Redesigning a nanobody against an ABM domain protein, one candidate at a time

The target is an ABM domain-containing protein from the Rhizobium/Agrobacterium group, and the sequence used here may be only one domain of it. The binder is a nanobody, a single antibody domain that usually meets its target through three loops: CDR1, CDR2 and CDR3. Every structure and outcome below is a computer prediction; none has been measured in a laboratory.

Target sequence: MSITVVVSIKGTSVEKIREVATARPDLSEALGTLLKKHGVISHKRYHNGDDILDIDEWESEEGFQNFLTEARPLIDELARLRGSETPTDKVWFPL
Starting nanobody: QVQLVESGGGLVQPGGSLRLSCAASGFTDDIKFMAWFRQAPGKEREGVSWLNSILNEETYVDSVKDRFTISRHNANNTVYLQMNMLKPEDTAIYYCAARDVRRPRGSLNDYDYWGQGTQVTVSS

Co-folded model of the target and the binder:
């Protein structure tokens, strides 16, 4: 069953994300590889100045949880490089 | 099989603009990393812009930052490079490249599929 995951990343901006992506494209690509491996359907990113909101669609909750387990070090390193808080996730199920 | 065909190159004056297109065919759902490269006469091929289609992240080499924009149009499976404020040093053959998301990269230039290139000439 597909799910929606809402990701909140506080304390970062579009400029910081772009800066890190430019300096460490290997980390961004590794994250993309893991997303695809575990069944991400779509990834949409929004900002409000100082915070980032991702709305992600996944093929299954199991895929999402497996992604989190495998990607934890990478997510933490990206947050450290951005100077942002660790992302928080909220899972939503279709009605 | 995967094929990439560039178009939109040409002759332009300094300060002008060009839009390069890279028409992709035979793509599987796993071809998610795209890039534009260029090679000027007598120089090594260099990366210009990279697109991570999963994260929707674009990056650029410093010399083209704020002048060039990479994008992808999913409906026609085409990658674009919008080039503004062109300079003589942008003169090169421009290549579109694509990589399977499942392969670990060896370097930023490690791409699986390449087009034949399109000439961009910026002349005074």
């Amino acid at each position: 069953m597909s799910i929606t995951v809402v990701v909140s990343i506080k304390g970062t901006s579009v400029e910081k994300i772009r800066e890190v992506a430019t300096a460490r494209p290997d980390l961004s690509e590794a994250l993309g590889t893991l997303l695809k491996k575990h069944g991400v359907i779509s990834h949409k990113r929004y900002h409000n100045g100082d915070d980032i909101l991702d709305i992600d669609e996944w093929e299954s909750e199991e895929g999402f949880q497996n992604f989190l387990t495998e990607a934890r070090p990478l997510i933490d390193e990206l947050a450290r490089l951005r100077g942002s808080e660790t992302p928080t996730d909220k899972v939503w199920f279709p009605l | 099989q995967v094929q990439l065909v560039e178009s939109g190159g040409g002759l332009v004056q300094p300060g002008g603009s060009l839009r390069l297109s890279c028409a992709a065919s035979g793509f599987t759902d796993d071809i998610k990393f795209m890039a534009w490269f260029r090679q000027a006469p007598g120089k090594e091929r260099e990366g210009v812009s990279w697109l991570n289609s999963i994260l929707n992240e674009e990056t650029y080499v410093d010399s083209v930052k704020d002048r060039f924009t990479i994008s992808r149009h999913n409906a026609n499976n085409t990658v674009y490079l919008q080039m503004n404020m062109l300079k003589p040093e942008d003169t090169a053959i421009y290549y579109c490249a694509a990589r399977d998301v499942r392969r670990p990269r060896g370097s930023l230039n490690d791409y699986d599929y390449w087009g034949q290139g399109t000439q961009v000439t910026v002349s005074s």

Residues are numbered sequentially along each chain, not by an antibody scheme. The site lies mostly on helical parts of the target, from Arg18 to Lys36, with Val40 in a loop and His43 on a strand beside them. It offers greasy side chains (Leu31, Leu35), small ones (Ala21, Ala30, Gly32) and charges of both signs (Asp26 and Glu29 negative, Lys36 positive).

Each candidate changes the parent sequence, meaning the best design so far. A mutation is carried forward only when the prediction places it ahead of that parent.

1. The first candidate carries D30T, in CDR1. In the parent sequence, the binder's Asp30 forms a salt bridge with the target's Lys36. Under D30T, the interface with the target is predicted to become neither stronger nor weaker, so the parent stays. Thr30 still rests against Lys36, but without a charge. Neighboring Asp29 also pairs with Lys36 in the parent, which may be why losing one of two acids costs so little.

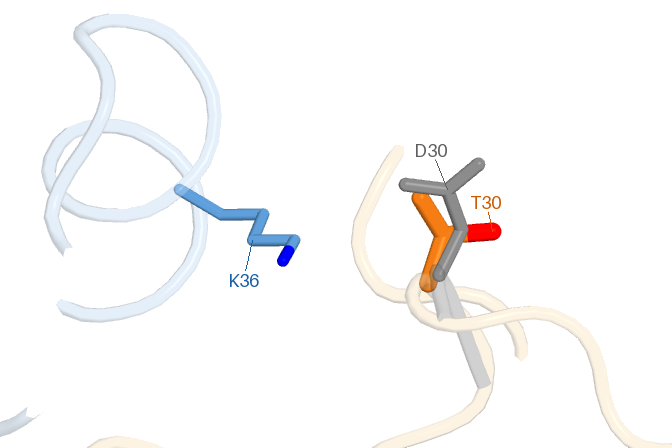
Close-up of D30T, with the target's Lys36. Throughout, dashed lines are the polar contacts of just the one model drawn; the text goes by what most predictions agree on, which may be fewer bonds.

2. Next comes R99E, in CDR3. Arg99 forms a salt bridge with the target's Glu29, and the mutation reverses its charge. In comparison to the parent sequence, the binder carrying R99E shows a large predicted loss of affinity for the target. The model finds no reliable placement for Glu99, so there are no new contacts to read. The likely problem is repulsion, with one negative side chain now facing another.

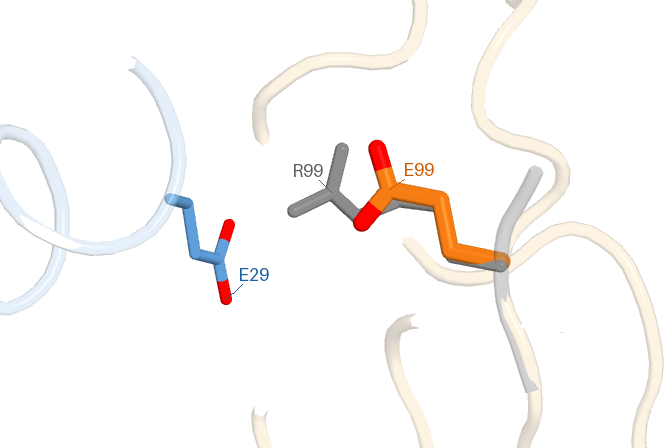
Close-up of R99E, laid onto the parent's pose, with the target's Glu29.

3. R105K swaps one positive side chain for another in CDR3. Arg105 lies against the target's Pro25 and forms a salt bridge with Glu29. Looking at R105K, the predicted binding verdict is neutral, and the parent is kept. Lys105 is modelled with a hydrogen bond from its backbone to Glu29, while nearby Ile54 gains contact with Val40. Keeping a positive charge close to Glu29 probably preserves most of what Arg105 offers.

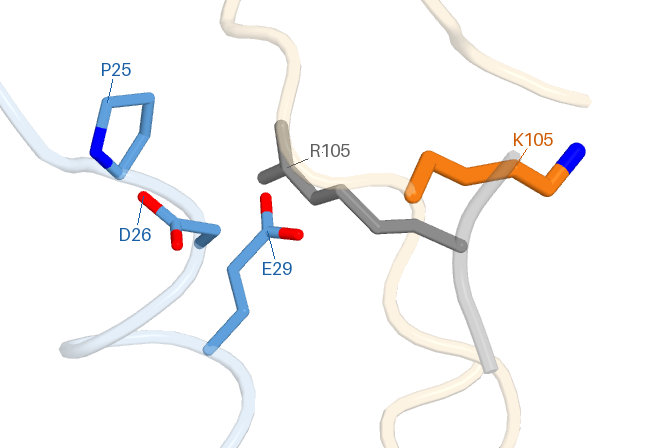
Close-up of R105K, with the target's Pro25, Asp26 and Glu29.

4. R105L tests the same position with a greasy side chain of fair size but no charge. The contacts at stake are again those with Pro25 and Glu29. Flagging R105L: probably much looser than the parent sequence, according to the model. Leu105 now sits against Asp26, and Tyr111 picks up a hydrogen bond to Glu29, but the salt bridge is gone. An uncharged side chain beside two acids is likely a poor trade, which agrees with the result for lysine.

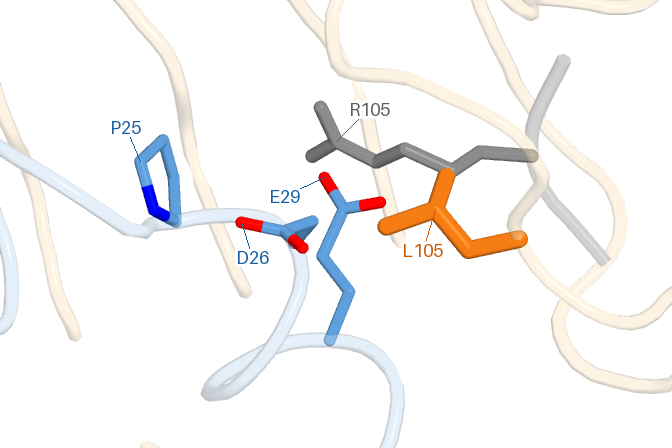
Close-up of R105L, with the target's Pro25, Asp26 and Glu29.

5. D30V returns to CDR1 and replaces Asp30, one of the two partners of the target's Lys36, with a greasy residue. For binding to the target, D30V is predicted to be neutral, and the parent sequence is unchanged. Val30 makes no lasting contact with the target. Along with D30T, this suggests that the acid at position 30 is dispensable in this parent.

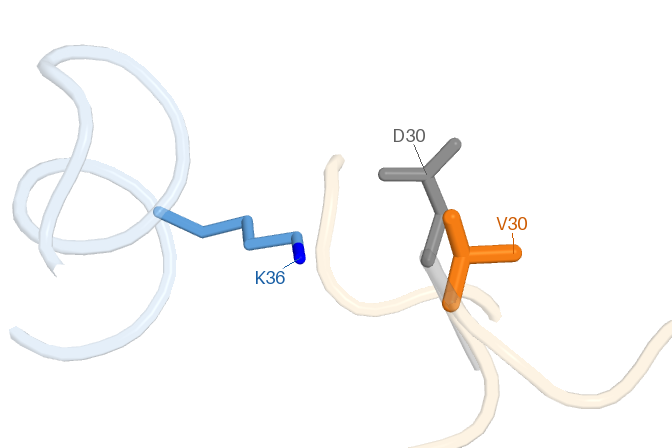
Close-up of D30V, with the target's Lys36.

6. This candidate pairs D29E in CDR1 with N52Y in CDR2. Asp29 forms a salt bridge with Lys36, and the side chain of Asn52 hydrogen-bonds to the backbone of Ser28. Together, D29E and N52Y likely make the binder, relative to the parent sequence, a much looser binder. Neither new side chain can be placed reliably. D29E keeps the charge, so the bulk of Tyr52 is the more obvious suspect, but the pair can't be separated here.

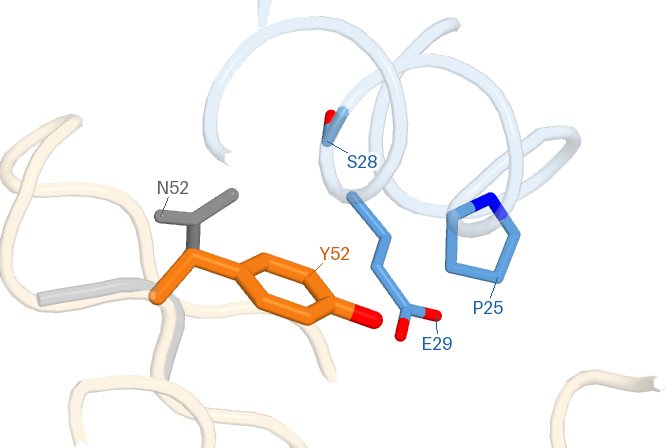
Close-up of N52Y, with the target's Pro25, Ser28 and Glu29.

7. D29S and L55G arrive together. Asp29 pairs with Lys36, while Leu55, in CDR2, nestles among the target's Ser28, Leu31, Leu35 and His43. Under D29S and L55G, the interface is predicted to become much weaker. No trustworthy contacts emerge for either residue. One mutation removes a charge and the other an entire greasy side chain; losing the latter could plausibly hurt more, though this candidate doesn't show which matters.

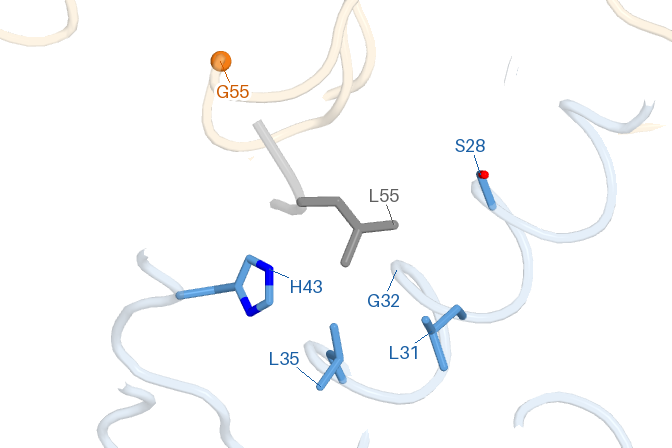
Close-up of L55G, laid onto the parent's pose, with the target's Ser28, Leu31, Gly32, Leu35 and His43.

8. N52Q and L55I are both gentle swaps in CDR2. Asn52 holds the backbone of Ser28, and Leu55 fills the greasy patch around Leu31 and Leu35. In comparison to the parent sequence, the binder carrying N52Q and L55I shows a large predicted loss of affinity for the target. The model commits to no position for either side chain. Gln52 is longer and Ile55 is branched differently, so a poorer fit is possible at either place, or both.

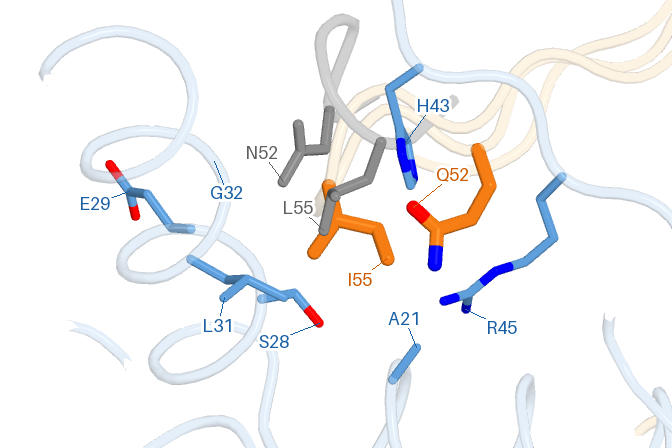
Close-up of L55I and N52Q, with the target's Ala21, Ser28, Glu29, Leu31, Gly32, His43 and Arg45.

9. F33R puts a positive charge in CDR1, where Phe33 lies against the target's Glu29. On charge alone, arginine looks like a reasonable partner. Looking at F33R, the predicted binding verdict is strongly unfavorable. Arg33 has no dependable placement in the model, so no salt bridge can be claimed. The position probably relies on a greasy, aromatic side chain more than on charge.

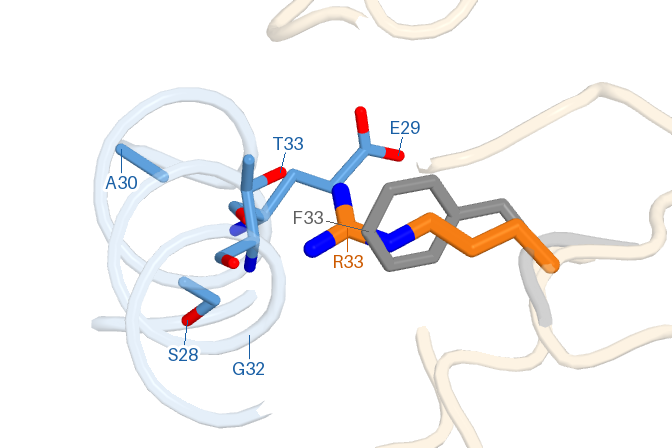
Close-up of F33R, laid onto the parent's pose, with the target's Ser28, Glu29, Ala30, Gly32 and Thr33.

10. I54A trims a CDR2 side chain that touches the target's Gly32, Leu35 and the length of Lys36. Flagging I54A: probably much looser than the parent sequence, by the model's estimate. No confident contacts remain to describe. Alanine is still nonpolar but much smaller, so the likely cost is lost greasy contact with the target.

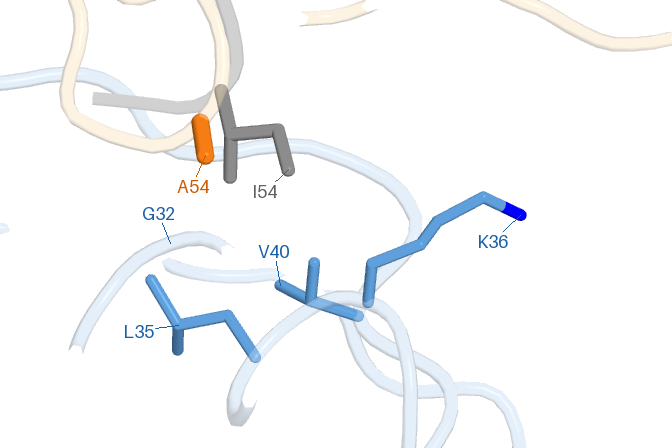
Close-up of I54A, laid onto the parent's pose, with the target's Gly32, Leu35, Lys36 and Val40.

11. N52L changes Asn52 by itself, replacing a polar side chain that hydrogen-bonds to the backbone of Ser28 with a greasy one of similar size. For binding to the target, N52L is predicted to be severely detrimental. The new side chain has no reliable position. Leucine can't form that hydrogen bond, which is the simplest explanation.

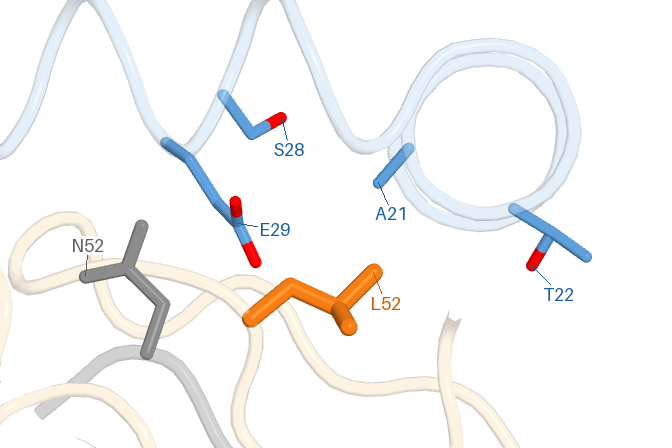
Close-up of N52L, with the target's Ala21, Thr22, Ser28 and Glu29.

12. L55Y enlarges the CDR2 residue that sits among Ser28, Leu31, Leu35 and His43. L55Y likely makes the binder, relative to the parent sequence, a looser binder, a plain loss in the prediction. Tyr55 keeps Leu31, Leu35 and His43 but not Ser28. Around it, Ile54 loses Leu35, Asn56 loses its hydrogen bond to the backbone of His43, and Glu57 loses its salt bridge with Arg45. The larger ring probably disturbs its neighbors.

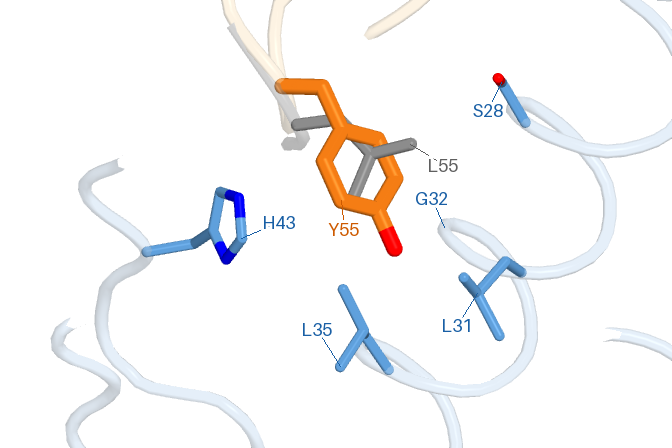
Close-up of L55Y, with the target's Ser28, Leu31, Gly32, Leu35 and His43.

13. I54V makes a smaller cut than alanine did at the same CDR2 position, where Ile54 meets Gly32, Leu35 and Lys36. Under I54V, the interface with the target is predicted to become stronger, and the mutation joins the parent sequence. Val54 keeps Gly32 and Leu35 but gives up Lys36, which the binder's Lys32 now touches. Valine may simply fit this spot better while staying greasy enough; the contacts alone don't explain the gain.

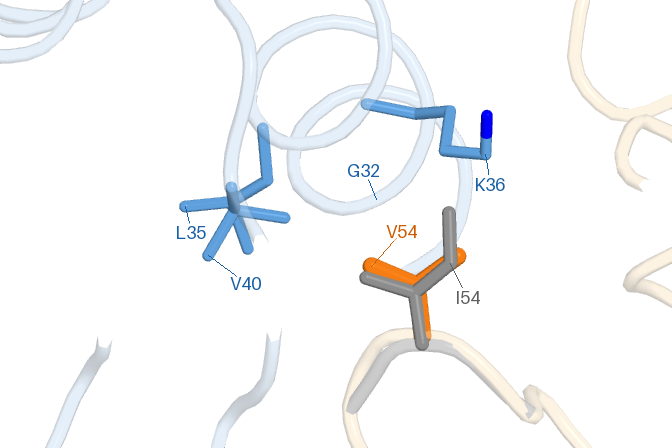
Close-up of I54V, with the target's Gly32, Leu35, Lys36 and Val40.

14. L55V tries a similar trim next door. In the new parent, Leu55 touches Ser28 and Leu31. In comparison to the parent sequence, the binder carrying L55V shows a large predicted loss of affinity for the target. Val55 reaches His43 but no longer Ser28 or Leu31. The shorter side chain probably fills the greasy patch less well.

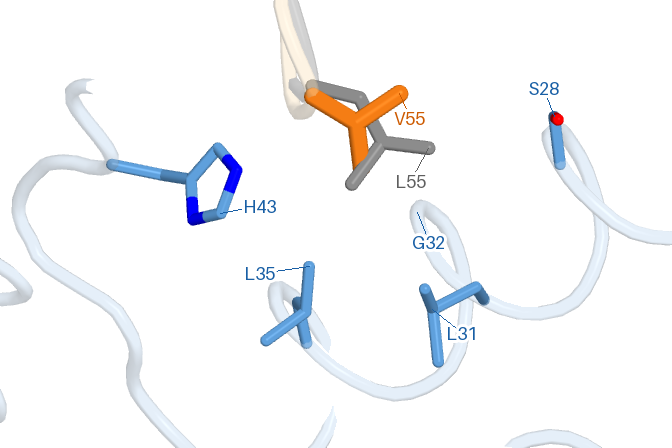
Close-up of L55V, with the target's Ser28, Leu31, Gly32, Leu35 and His43.

15. D30W and R99Y bring in two aromatic residues, replacing an acid that pairs with Lys36 and a base that pairs with Glu29. Looking at D30W and R99Y, the predicted binding verdict is strongly unfavorable. Trp30 lies against Lys36, but Tyr99 finds no stable partner, and Val101 loses its backbone hydrogen bond to Thr33. Both salt bridges are gone, and the added bulk may also interfere. The two effects remain entangled.

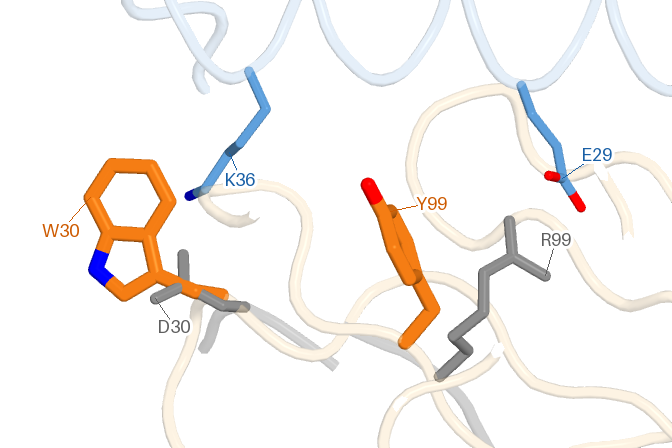
Close-up of D30W and R99Y, with the target's Glu29 and Lys36.

16. F33K repeats the test of positive charge in CDR1, where Phe33 rests on Glu29. Flagging F33K: probably much looser than the parent sequence, as modelled. Lys33 can't be placed with confidence. As with arginine, the charge doesn't appear to make up for the lost aromatic ring.

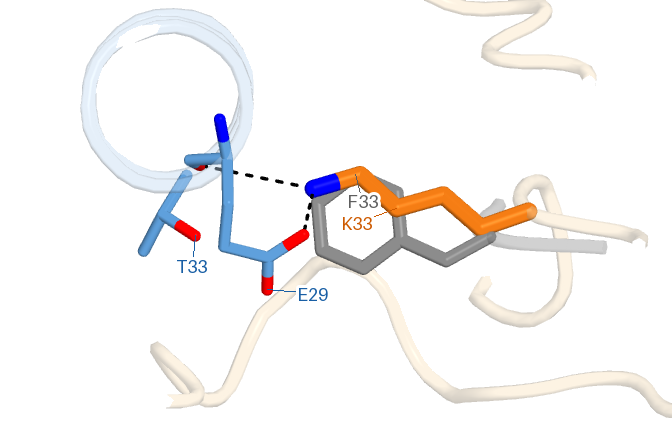
Close-up of F33K, with the target's Glu29 and Thr33.

17. R99N and L108R come together in CDR3. Arg99 pairs with Glu29, while Leu108 has no lasting contact with the target. For binding to the target, R99N with L108R is predicted to be beneficial, and both enter the parent sequence. Asn99 only grazes Glu29, and Arg108 makes slight contact with Ala23 and Asp26. Phe33 gains Gly32, Trp50 gains Pro25 and Val54 regains Lys36, while Asp29 and Asp30 lose their salt bridges. Arg108 may supply a useful positive charge near Asp26, but neither mutation can claim the credit.

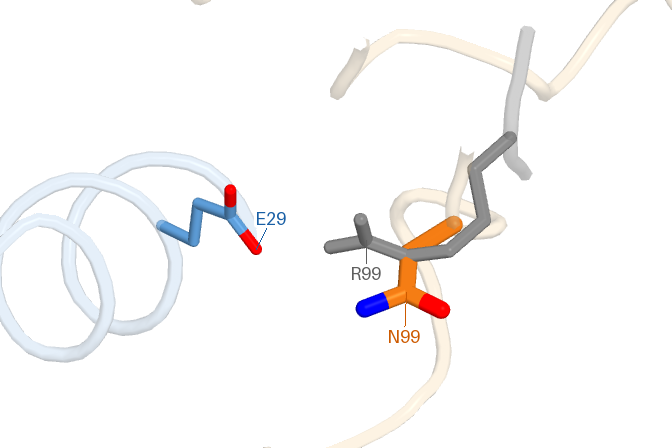
Close-up of R99N, with the target's Glu29.

18. T59S removes one methyl group in CDR2, where Thr59 sits against the target's Ala21 and Thr22. T59S likely makes the binder, relative to the parent sequence, neither tighter nor looser. Ser59 keeps both contacts, and Arg108 gains a hydrogen bond to the backbone of Thr22. The two side chains are small and carry the same hydroxyl group, so a neutral prediction is unsurprising. The parent stays.

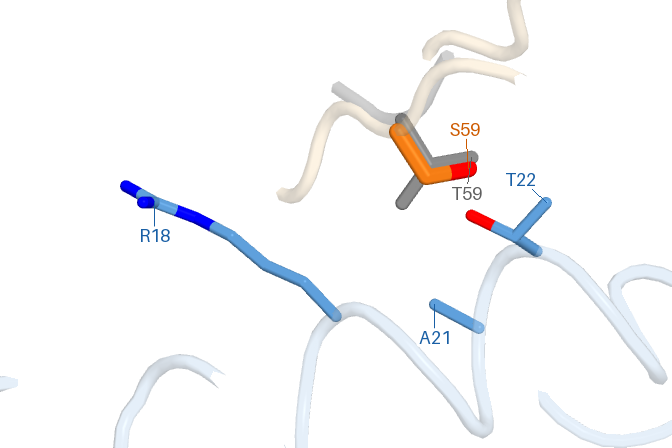
Close-up of T59S, with the target's Arg18, Ala21 and Thr22.

19. The last candidate, Y111A, cuts a large CDR3 side chain down to a small one. Tyr111 hydrogen-bonds to Glu29. Under Y111A, the interface with the target is predicted to become stronger, and the mutation is carried forward. Ala111 has no lasting contact of its own, yet Pro104 now meets Glu29 and Ala30, and Arg105 gains Asp26. Removing the bulky ring possibly lets this loop settle closer to the target.

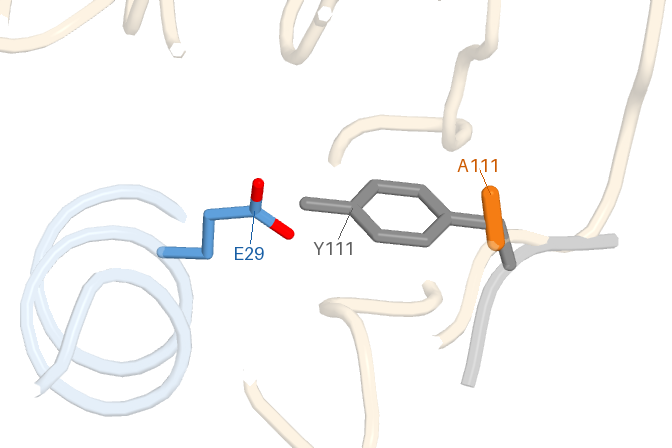
Close-up of Y111A, with the target's Glu29.

The overall best is therefore this last candidate, which combines I54V, R99N, L108R and Y111A. It is predicted to bind far better than the starting nanobody, with an interface modelled confidently.

Final nanobody: QVQLVESGGGLVQPGGSLRLSCAASGFTDDIKFMAWFRQAPGKEREGVSWLNSVLNEETYVDSVKDRFTISRHNANNTVYLQMNMLKPEDTAIYYCAANDVRRPRGSRNDADYWGQGTQVTVSS

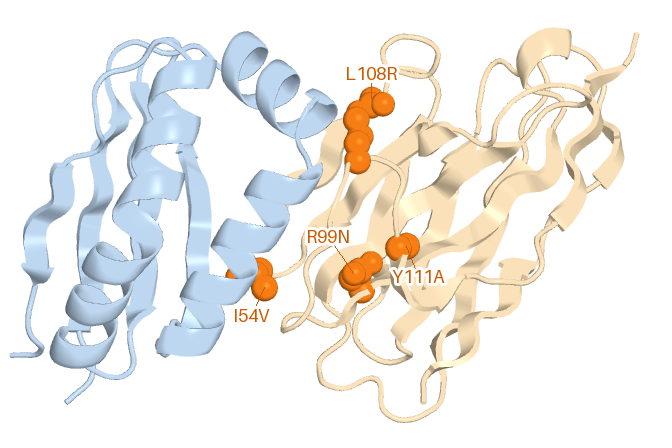
The whole final complex, with the target in pale blue, the binder in pale orange and the side chains that differ from the start as orange spheres.

What does this target want from a binder? The predictions favor a greasy center in CDR2. Position 55 needs leucine: tyrosine and valine each lose ground alone, and glycine and isoleucine appear only in losing pairs. Position 54 favors valine over isoleucine, while alanine is too small. Beside them, Asn52 appears to matter for its hydrogen bond to the backbone of Ser28, since leucine fails there alone. Position 59 tolerates either threonine or serine against Ala21 and Thr22.

In CDR1, the predictions favor keeping Phe33, as neither arginine nor lysine can replace it. Position 30 is forgiving of threonine or valine, and the final complex no longer shows salt bridges from Asp29 or Asp30 to Lys36. Position 29 was changed only alongside other mutations, so its own importance stays open.

In CDR3, a positive side chain at position 105 suits the acidic surface around Asp26 and Glu29; lysine is tolerated there, leucine is not. A negative charge at position 99 is best avoided. Asparagine works there together with Arg108, which touches Ala23 and Pro25 and bonds to the backbone of Thr22 in the final model, but the separate contributions are unknown. A small residue at position 111 is favored over tyrosine, even at the price of a hydrogen bond. The broader lesson is that a contact on a list isn't always worth keeping: what the predictions reward is how well the whole interface fits.